# Redesigning a nanobody against an XRE family regulator

The target is an XRE family transcriptional regulator from Bacteroides graminisolvens.

Target sequence: MNKQNISEFAKKAIDALAYIIRKIRIECGLTIGQASTEIFLEKSRLCNYENTKHSMRVETFAFIIEGYYNYCIRMKAPIPIILAEQYLRIEQSDRLAASF

Starting nanobody, numbered sequentially along the chain: QVQLVESGGGSVQAGGSLRLSCAASGNILRFYAMGWFRQGPGKEREGVASIRIIRRDTYYTDSVKGRFTISQDNAKNTIYLQMNSLKPEDTAMYFCAGMYGYSSDLGNPKDYDYWGRGTQVTVSS

The predicted pose of the binder on its target:
């Protein structure tokens, strides 16, 4: 998606998602290279998402969130709160939809 | 380090109810799972009820199914154990516990890393 052809609100969303995945990586104590290995995402793709060079699809964001979650439980590490919040939002989406 | 503090224990007659609380000093969303365990005199500590904090799925030992309910309140960083239809065999010290990381058996005390000091539950006949 070309960032120049999207709304200002959509640009903020791209920046917010990039901030979220970067903060999760740092709180997990991982470099971009280490995170690439641990979550099974190519290093250049992860770098480009974090630096807002590419917008990410919602399923790509979910894949990254799940990857960091699985890393934390595999390593017996406390889950970063920002990660837990994103994972919870995704896990509970069917409950919210059922309420409508 | 996260600290877990149980409350709500006491004495009750058979058929009665008690509600246990376990307040964590930190955010419970950091845990993979939390649970309630109990230990009678001279017995091994056994799992009673556990919950995966994010996924919300639960484990209950067979002897408490239908009588006990585990729940969580993330805003208060607390889990609860509602104990109904209490029996004398439920008499034990009840412990709250938490774990980081994966477990295939939420009722196994050996997988839990953090423990409260316990609260006594006594059920008289």
């Amino acid at each position: 998606m070309n960032k120049q052809n999207i709304s200002e609100f959509a640009k903020k969303a791209i920046d917010a998602l990039a901030y979220i995945i970067r903060k999760i990586r740092i709180e997990c104590g991982l470099t971009i290279g280490q995170a690439s290995t641990e979550i099974f995402l190519e290093k250049s793709r992860l770098c480009n998402y974090e630096n807002t060079k590419h917008s990410m699809r919602v399923e790509t964001f979910a894949f990254i969130i799940e990857g960091y979650y699985n890393y934390c439980i595999r390593m017996k590490a406390p889950i970063p709160i920002i990660l837990a919040e994103q994972y919870l939002r995704i896990e509970q989406s069917d409950r919210l939809a059922a309420s409508f | 380090q996260v600290q877990l503090v149980e409350s709500g224990g006491g004495s009750v007659q058979a058929g009665g109810s008690l509600r246990l609380s376990c307040a964590a000093s930190g955010n419970i969303l950091r845990f993979y799972a939390m649970g309630w365990f109990r230990q009678g005199p001279g017995k091994e500590r056994e799992g009673v009820a556990s919950i995966r904090i994010i996924r919300r799925d639960t484990y209950y030992t067979d002897s408490v199914k239908g009588r006990f309910t585990i729940s969580q309140d993330n805003a208060k960083n607390t889990i609860y154990l509602q104990m109904n239809s209490l029996k004398p065999e439920d008499t034990a010290m009840y412990f709250c516990a938490g774990m980081y990381g994966y477990s295939s058996d939420l009722g196994n005390p050996k997988d839990y890393d953090y423990w409260g000091r316990g609260t006594q539950v006594t059920v008289s006949s």

Every structure and outcome here is a computer prediction, and none comes from a laboratory measurement.

## 1. Y100W and G101D

Engineered into the starting nanobody, Y100W and G101D sharply loosen predicted binding. In the binder's CDR3, Y100 rests on the target's K76, A77 and P78 loop, while G101 grazes target I73 and K76. The mutant cannot be placed reliably, perhaps because a larger ring or a new carboxylate crowds this loop. The starting design remains the incumbent.

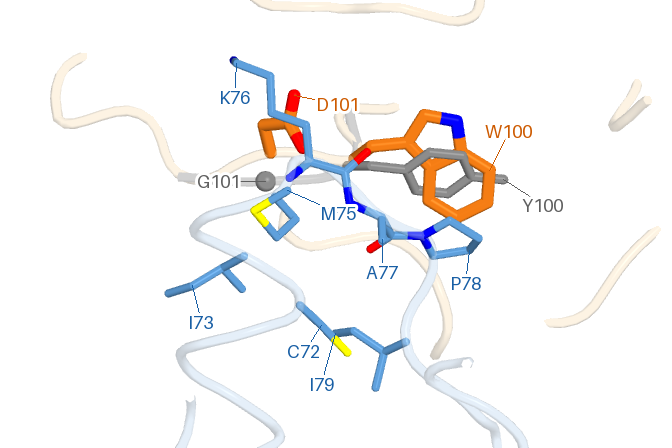
Y100W and G101D overlaid on the earlier pose near target I73, K76, A77 and P78, with old side chains gray, new ones orange and target residues blue. Here and below, any dashes link polar atoms that lie close in one sampled model; the description keeps to bonds found in a majority of the models.

## 2. L29I, Y32F and I54M

Checked in silico, L29I, Y32F and I54M look like an upgrade. In CDR1, L29 only brushes the target, whereas I29 sits against target A84. Binder F32 keeps the tyrosine's contact with target I73, and M54 in CDR2 keeps the isoleucine's contacts with target Y69, A84, Y87 and L88. Binder R30 also gains packing against target I79.

A closer fit to this largely nonpolar surface could explain the gain, though no single substitution can be credited. All three carry forward in the new incumbent.

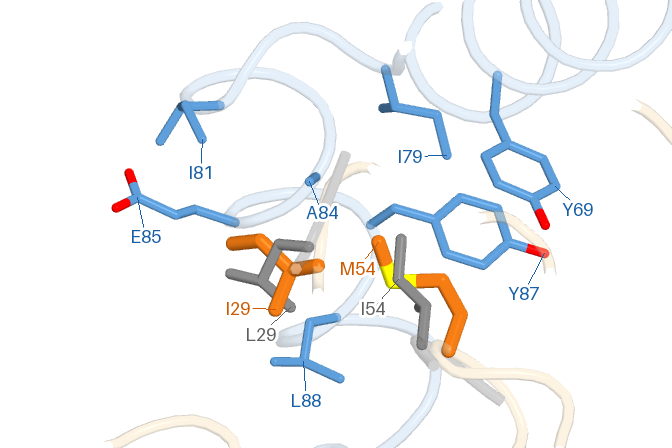
I54M and L29I beside target Y69, A84, Y87 and L88.

## 3. R30K and Y100F

According to the prediction, the R30K, Y100F mutant binds far worse than the incumbent. Binder R30 lies along target P78, I79 and I81 and hydrogen-bonds to the backbone of target I79. Lysine keeps the charge but lacks arginine's flat, hydrogen-bonding guanidinium group, and F100 lacks tyrosine's hydroxyl. Either loss might explain why no dependable pose emerges, and both substitutions are dropped.

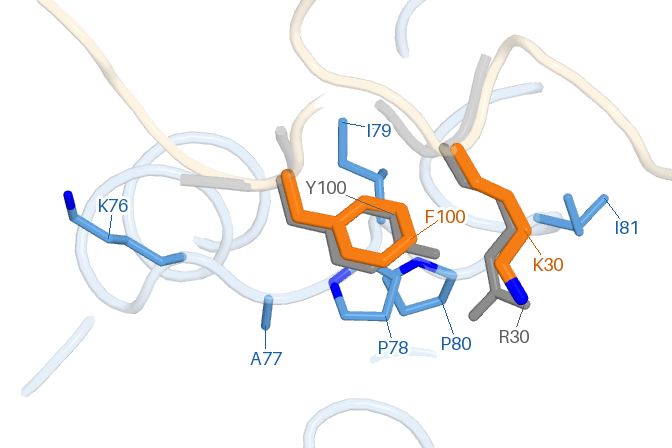
R30K and Y100F along target A77, P78, I79 and I81.

## 4. F32R and G101A

With F32R and G101A, modelled binding drops steeply. Binder F32 covers target I73, a nonpolar partner that offers nothing to arginine's charge. Alanine at binder position 101 adds a methyl group near target I73 and K76 and restricts the backbone. Both are plausible liabilities, but the mutant's placement is too uncertain to tell. The incumbent stands.

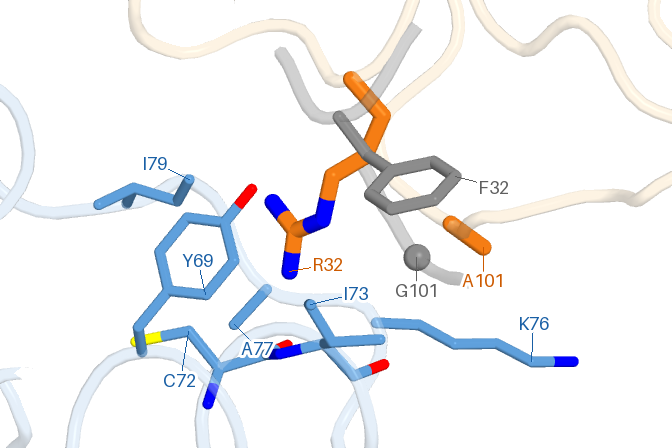
F32R and G101A near target I73 and K76.

## 5. R30M and Y102V

The complex with the R30M, Y102V mutant is predicted to be much weaker than the incumbent's, and it has no trustworthy pose. Methionine resembles the stalk of binder R30 without its polar tip. In CDR3, Y102 touches target I73 and shares a backbone hydrogen bond with it. Valine could in principle keep that bond but offers less surface. Neither substitution is kept.

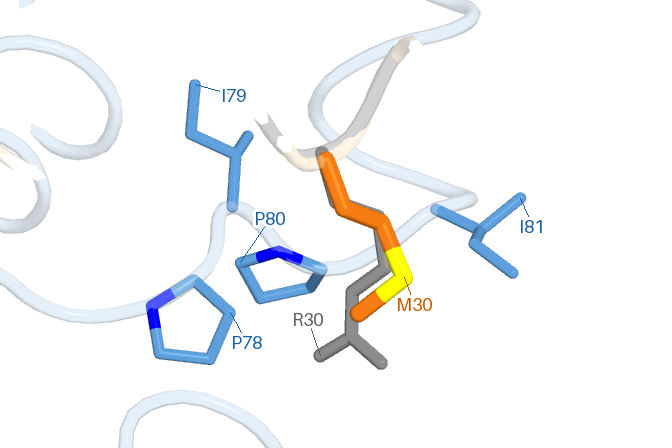
R30M beside target P78, I79 and I81.

## 6. R55H and D57E

Introduced into the incumbent's CDR2, R55H and D57E tighten predicted binding. Binder R55 forms a salt bridge with target E91. H55 gives that up but still touches E91, while also lying against target Y69 and Y87 and hydrogen-bonding to Y87. A compact polar ring may suit these tyrosines better than a long cation does.

Binder position 57 makes no lasting contact as either acid, so histidine is the likelier contributor, although it is not tested alone. Both substitutions carry forward.

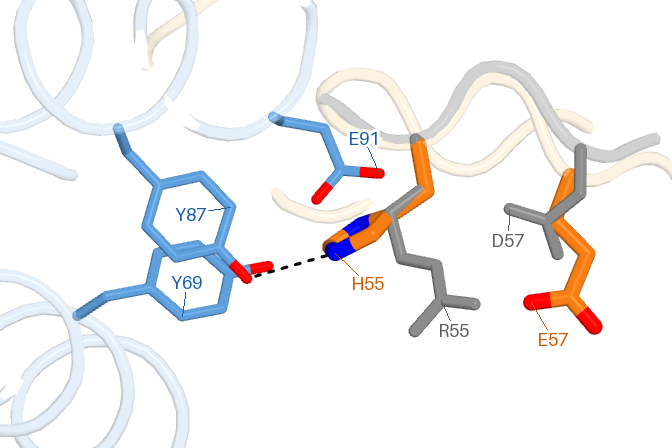
R55H and D57E with target Y69, Y87 and E91.

## 7. H55R and Y100L

In silico, H55R with Y100L looks like a severe downgrade. The reversion removes the histidine that meets target Y69 and Y87, and leucine replaces the ring lying on target A77 and P78. Earlier designs dock with R55, so this mutant's uncertain placement casts more suspicion on Y100L. The incumbent is unchanged.

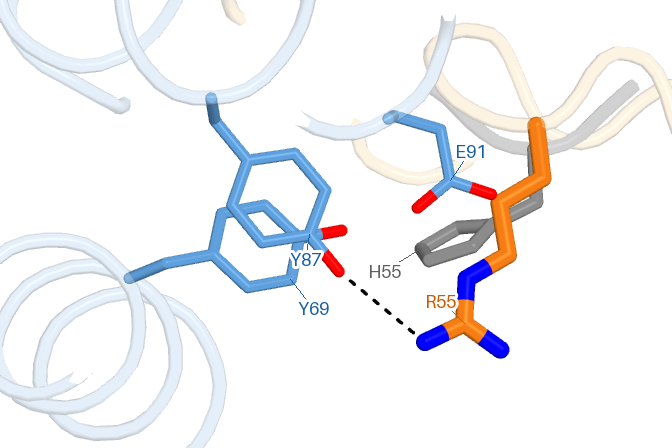
H55R facing target Y69, Y87 and E91.

## 8. I29V and M54F

The prediction has the I29V, M54F mutant binding far worse than the incumbent, with no settled pose. Binder I29 now touches target I81, A84 and L88, and valine shortens its reach. Binder M54 fits among target Y69, A84, Y87 and L88, where a rigid phenyl ring may be harder to accommodate than a flexible chain. Both substitutions are discarded.

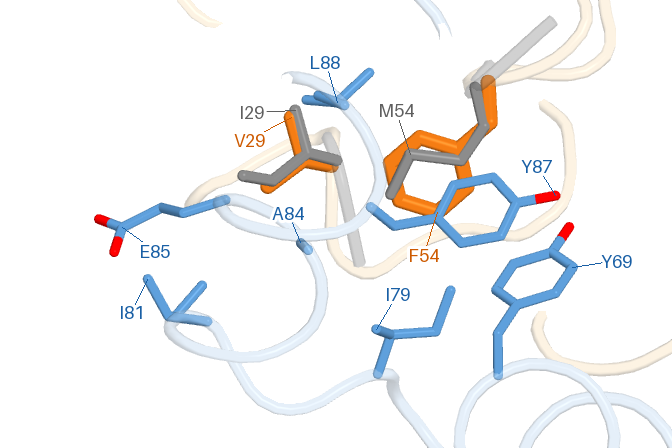
M54F and I29V against target Y69, I81, A84, Y87 and L88.

## 9. N27F, R30W and F32V

After N27F, R30W and F32V, binding falls heavily in the model. These substitutions remake much of CDR1: a ring replaces N27 beside target I81, a bulky indole replaces R30 along target P78 and I79, and a small side chain replaces F32 over target I73. Without a reliable pose, their effects cannot be separated. The incumbent stays.

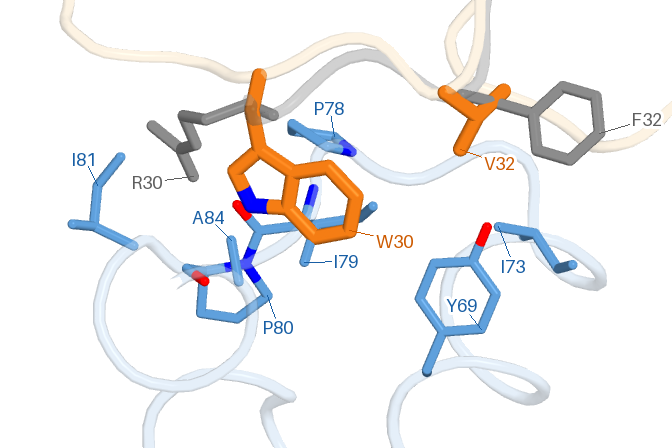
R30W and F32V overlaid on the earlier pose near target I73, P78, I79 and I81.

## 10. R52E and M99I

The R52E, M99I mutant is expected to bind more tightly than the incumbent. In CDR2, R52 only skims target Y69, and E52 has no persistent contact. Position 99 in CDR3 has none before or after. The contacts therefore do not explain the gain, which might reflect altered charge or better support for the binder's loops. Both substitutions join the incumbent.

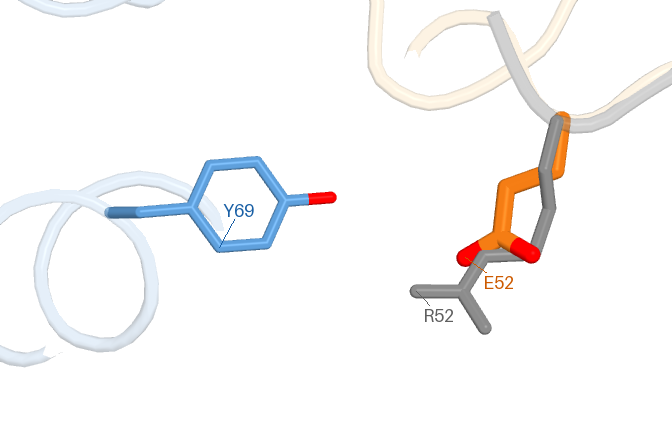
R52E near target Y69.

## 11. F32W and G101A

Built into the incumbent, F32W and G101A greatly weaken predicted binding and leave the pose unresolved. Tryptophan keeps an aromatic ring at binder position 32 but needs more room beside target I73. G101A also appears in mutant 4, so losing the binder's glycine could account for both results, as could a poor fit at position 32. Neither substitution is retained.

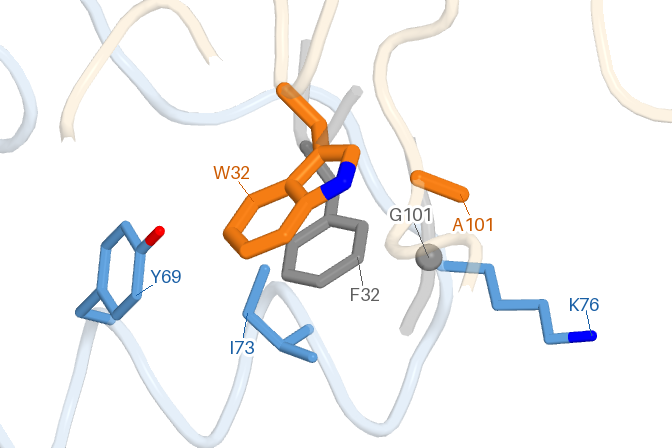
F32W and G101A near target Y69, I73 and K76.

## 12. I29R, F32M and M54V

Evaluated computationally, I29R, F32M and M54V amount to a major downgrade. Binder R29 would bring a charge to the nonpolar target residues A84 and L88. M32 removes the ring over target I73, and V54 shortens the side chain reaching toward target Y69 and Y87. Any of these could underlie the failure to find a credible pose, and the incumbent stands.

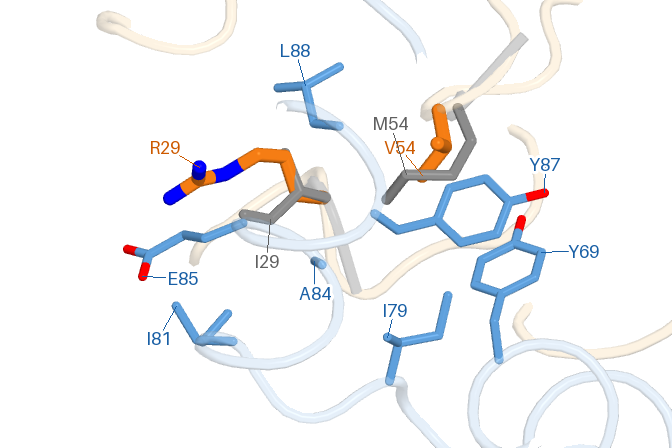
M54V and I29R beside target Y69, A84, Y87 and L88.

## 13. N27Y and Y102K

According to the model, the N27Y, Y102K mutant binds much worse than the incumbent. Yet binder Y27 still touches target I81, and K102 keeps both the side-chain contact and the backbone hydrogen bond with target I73. These contacts do not account for the loss, although a charged lysine may be a poorer neighbor for isoleucine than a ring is. Both substitutions are dropped.

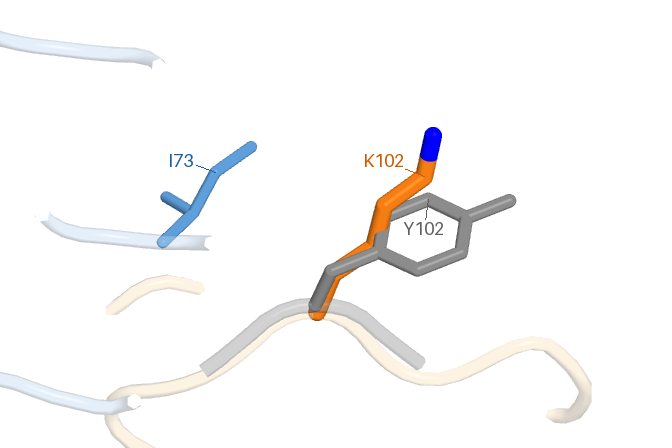
Y102K next to target I73.

## 14. N27D and F31I

With N27D and F31I, computed binding drops sharply, and the mutant cannot be positioned with confidence. Aspartate resembles N27 in size but puts a charge beside target I81. Binder F31 makes only glancing contact with target I79, though its ring may help to shape CDR1. The incumbent is kept.

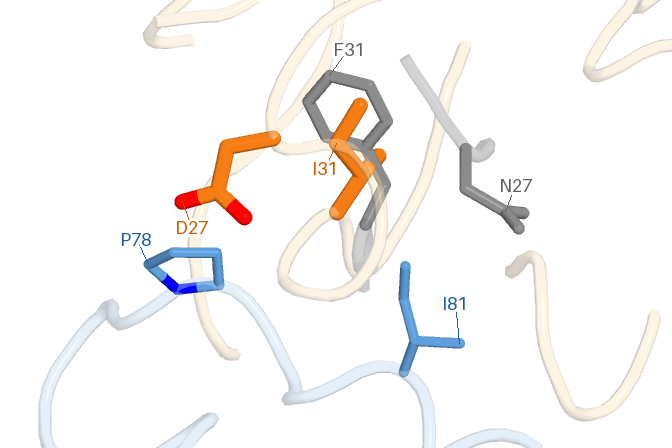
N27D and F31I overlaid on the earlier pose near target P78 and I81.

## 15. M54I, Y100L and Y102P

The M54I, Y100L, Y102P mutant is predicted to form a far weaker complex than the incumbent, with no dependable pose. The starting design docks with I54, which points suspicion at CDR3. There, L100 removes the ring on target A77 and P78, while P102 constrains the backbone that hydrogen-bonds to target I73 and has no amide hydrogen to donate. None of the substitutions is kept.

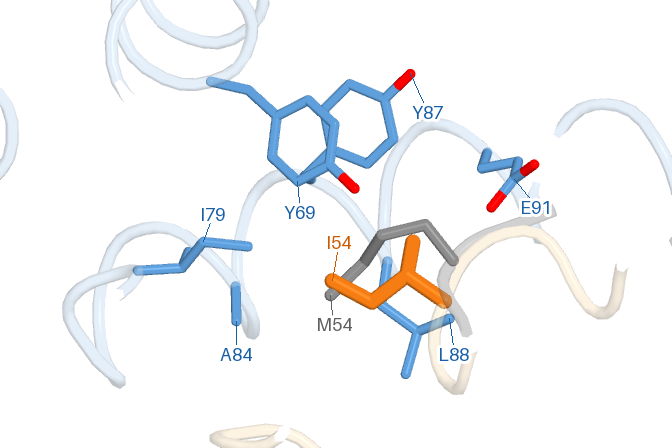
M54I among target Y69, A84, Y87 and L88.

## 16. I29L, R30D and Y102F

Placed in the incumbent, I29L, R30D and Y102F drastically loosen predicted binding. Binder L29 restores a starting residue, and F102 keeps a ring for target I73. R30D is the harshest change, reversing the charge and shortening the side chain that runs along target P78, I79 and I81. It is a reasonable suspect, but the pose is too doubtful to confirm this. The incumbent remains.

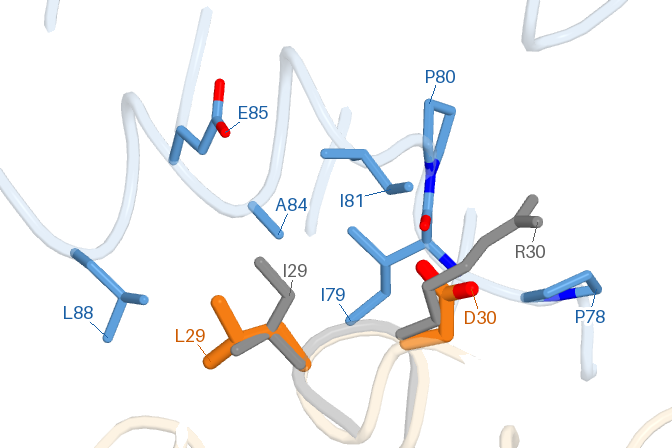
R30D and I29L overlaid on the earlier pose near target P78, I79, I81, A84 and L88.

## 17. I29V and F31L

Checked in silico, I29V with F31L looks like a downgrade. Binder V29 still meets target A84 and L88, and L31 brushes target I79 as the phenylalanine does, so the smaller side chains may simply fill the space less well. Because a pose survives with V29 here, M54F becomes the stronger suspect in mutant 8. Neither substitution carries forward.

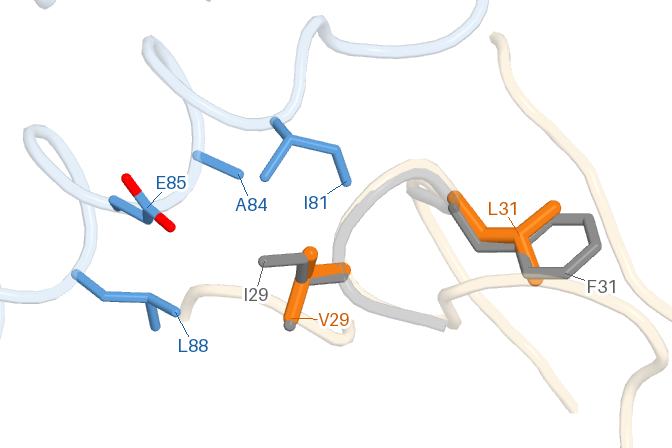
I29V and F31L near target I81, A84 and L88.

## 18. H55Y and Y100R

The prediction puts binding of the H55Y, Y100R mutant far below the incumbent's and offers no firm pose. Tyrosine is longer than binder H55 and may not reproduce its hydrogen bond to target Y87. Arginine at binder position 100 trades the ring on target A77 and P78 for a flexible cation. Both substitutions are set aside.

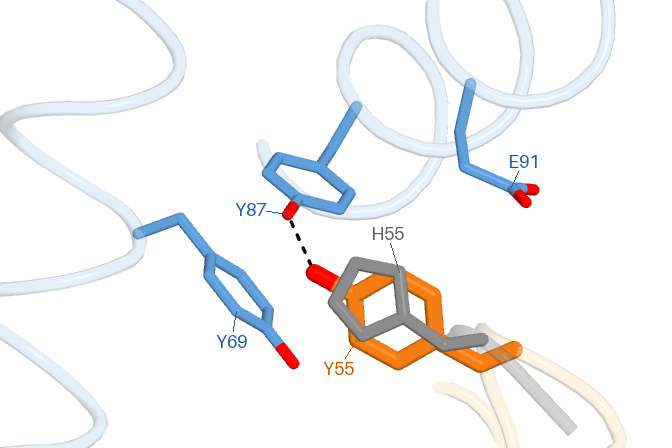
H55Y beside target Y69, Y87 and E91.

## The overall best design

Mutant 10 is the best overall, carrying L29I, Y32F, R52E, I54M, R55H, D57E and M99I. It is predicted to bind far better than the starting nanobody, although confidence in its modelled interface is only moderate.

Final sequence: QVQLVESGGGSVQAGGSLRLSCAASGNIIRFFAMGWFRQGPGKEREGVASIEIMHRETYYTDSVKGRFTISQDNAKNTIYLQMNSLKPEDTAMYFCAGIYGYSSDLGNPKDYDYWGRGTQVTVSS

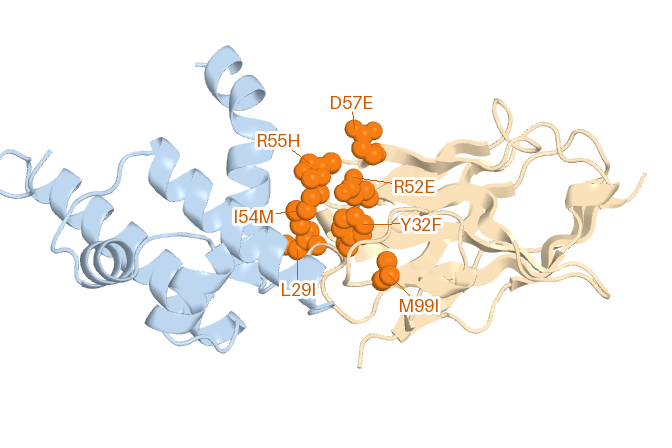
The whole final complex, with the target pale blue, the binder pale orange and side chains that differ from the start as orange spheres.

## What this target wants from a binder

The predictions favor a close, mostly nonpolar fit to the target's helices. On the binder, that means isoleucine at 29 against target A84 and L88, phenylalanine at 32 against target I73, and flexible methionine at 54 among target Y69, A84, Y87 and L88. At binder position 55 they favor histidine, which hydrogen-bonds to target Y87, over an arginine paired with target E91.

Around the target's loop, they favor keeping binder R30 for its packing and hydrogen bonds to target I79, Y100 for target A77 and P78, and Y102 for target I73, with N27 beside target I81. Binder E52, E57 and I99 accompany predicted gains without steady contacts of their own.

The predictions discourage new charges against the nonpolar patches, bulkier rings at binder positions 32 and 54, and trimming I29 and F31 together. Every mutant that alters binder N27, R30, Y100, G101 or Y102 fares far worse in the model, even when the replacement is chemically similar. Since substitutions always come in groups, these warnings apply most firmly to the combinations tried.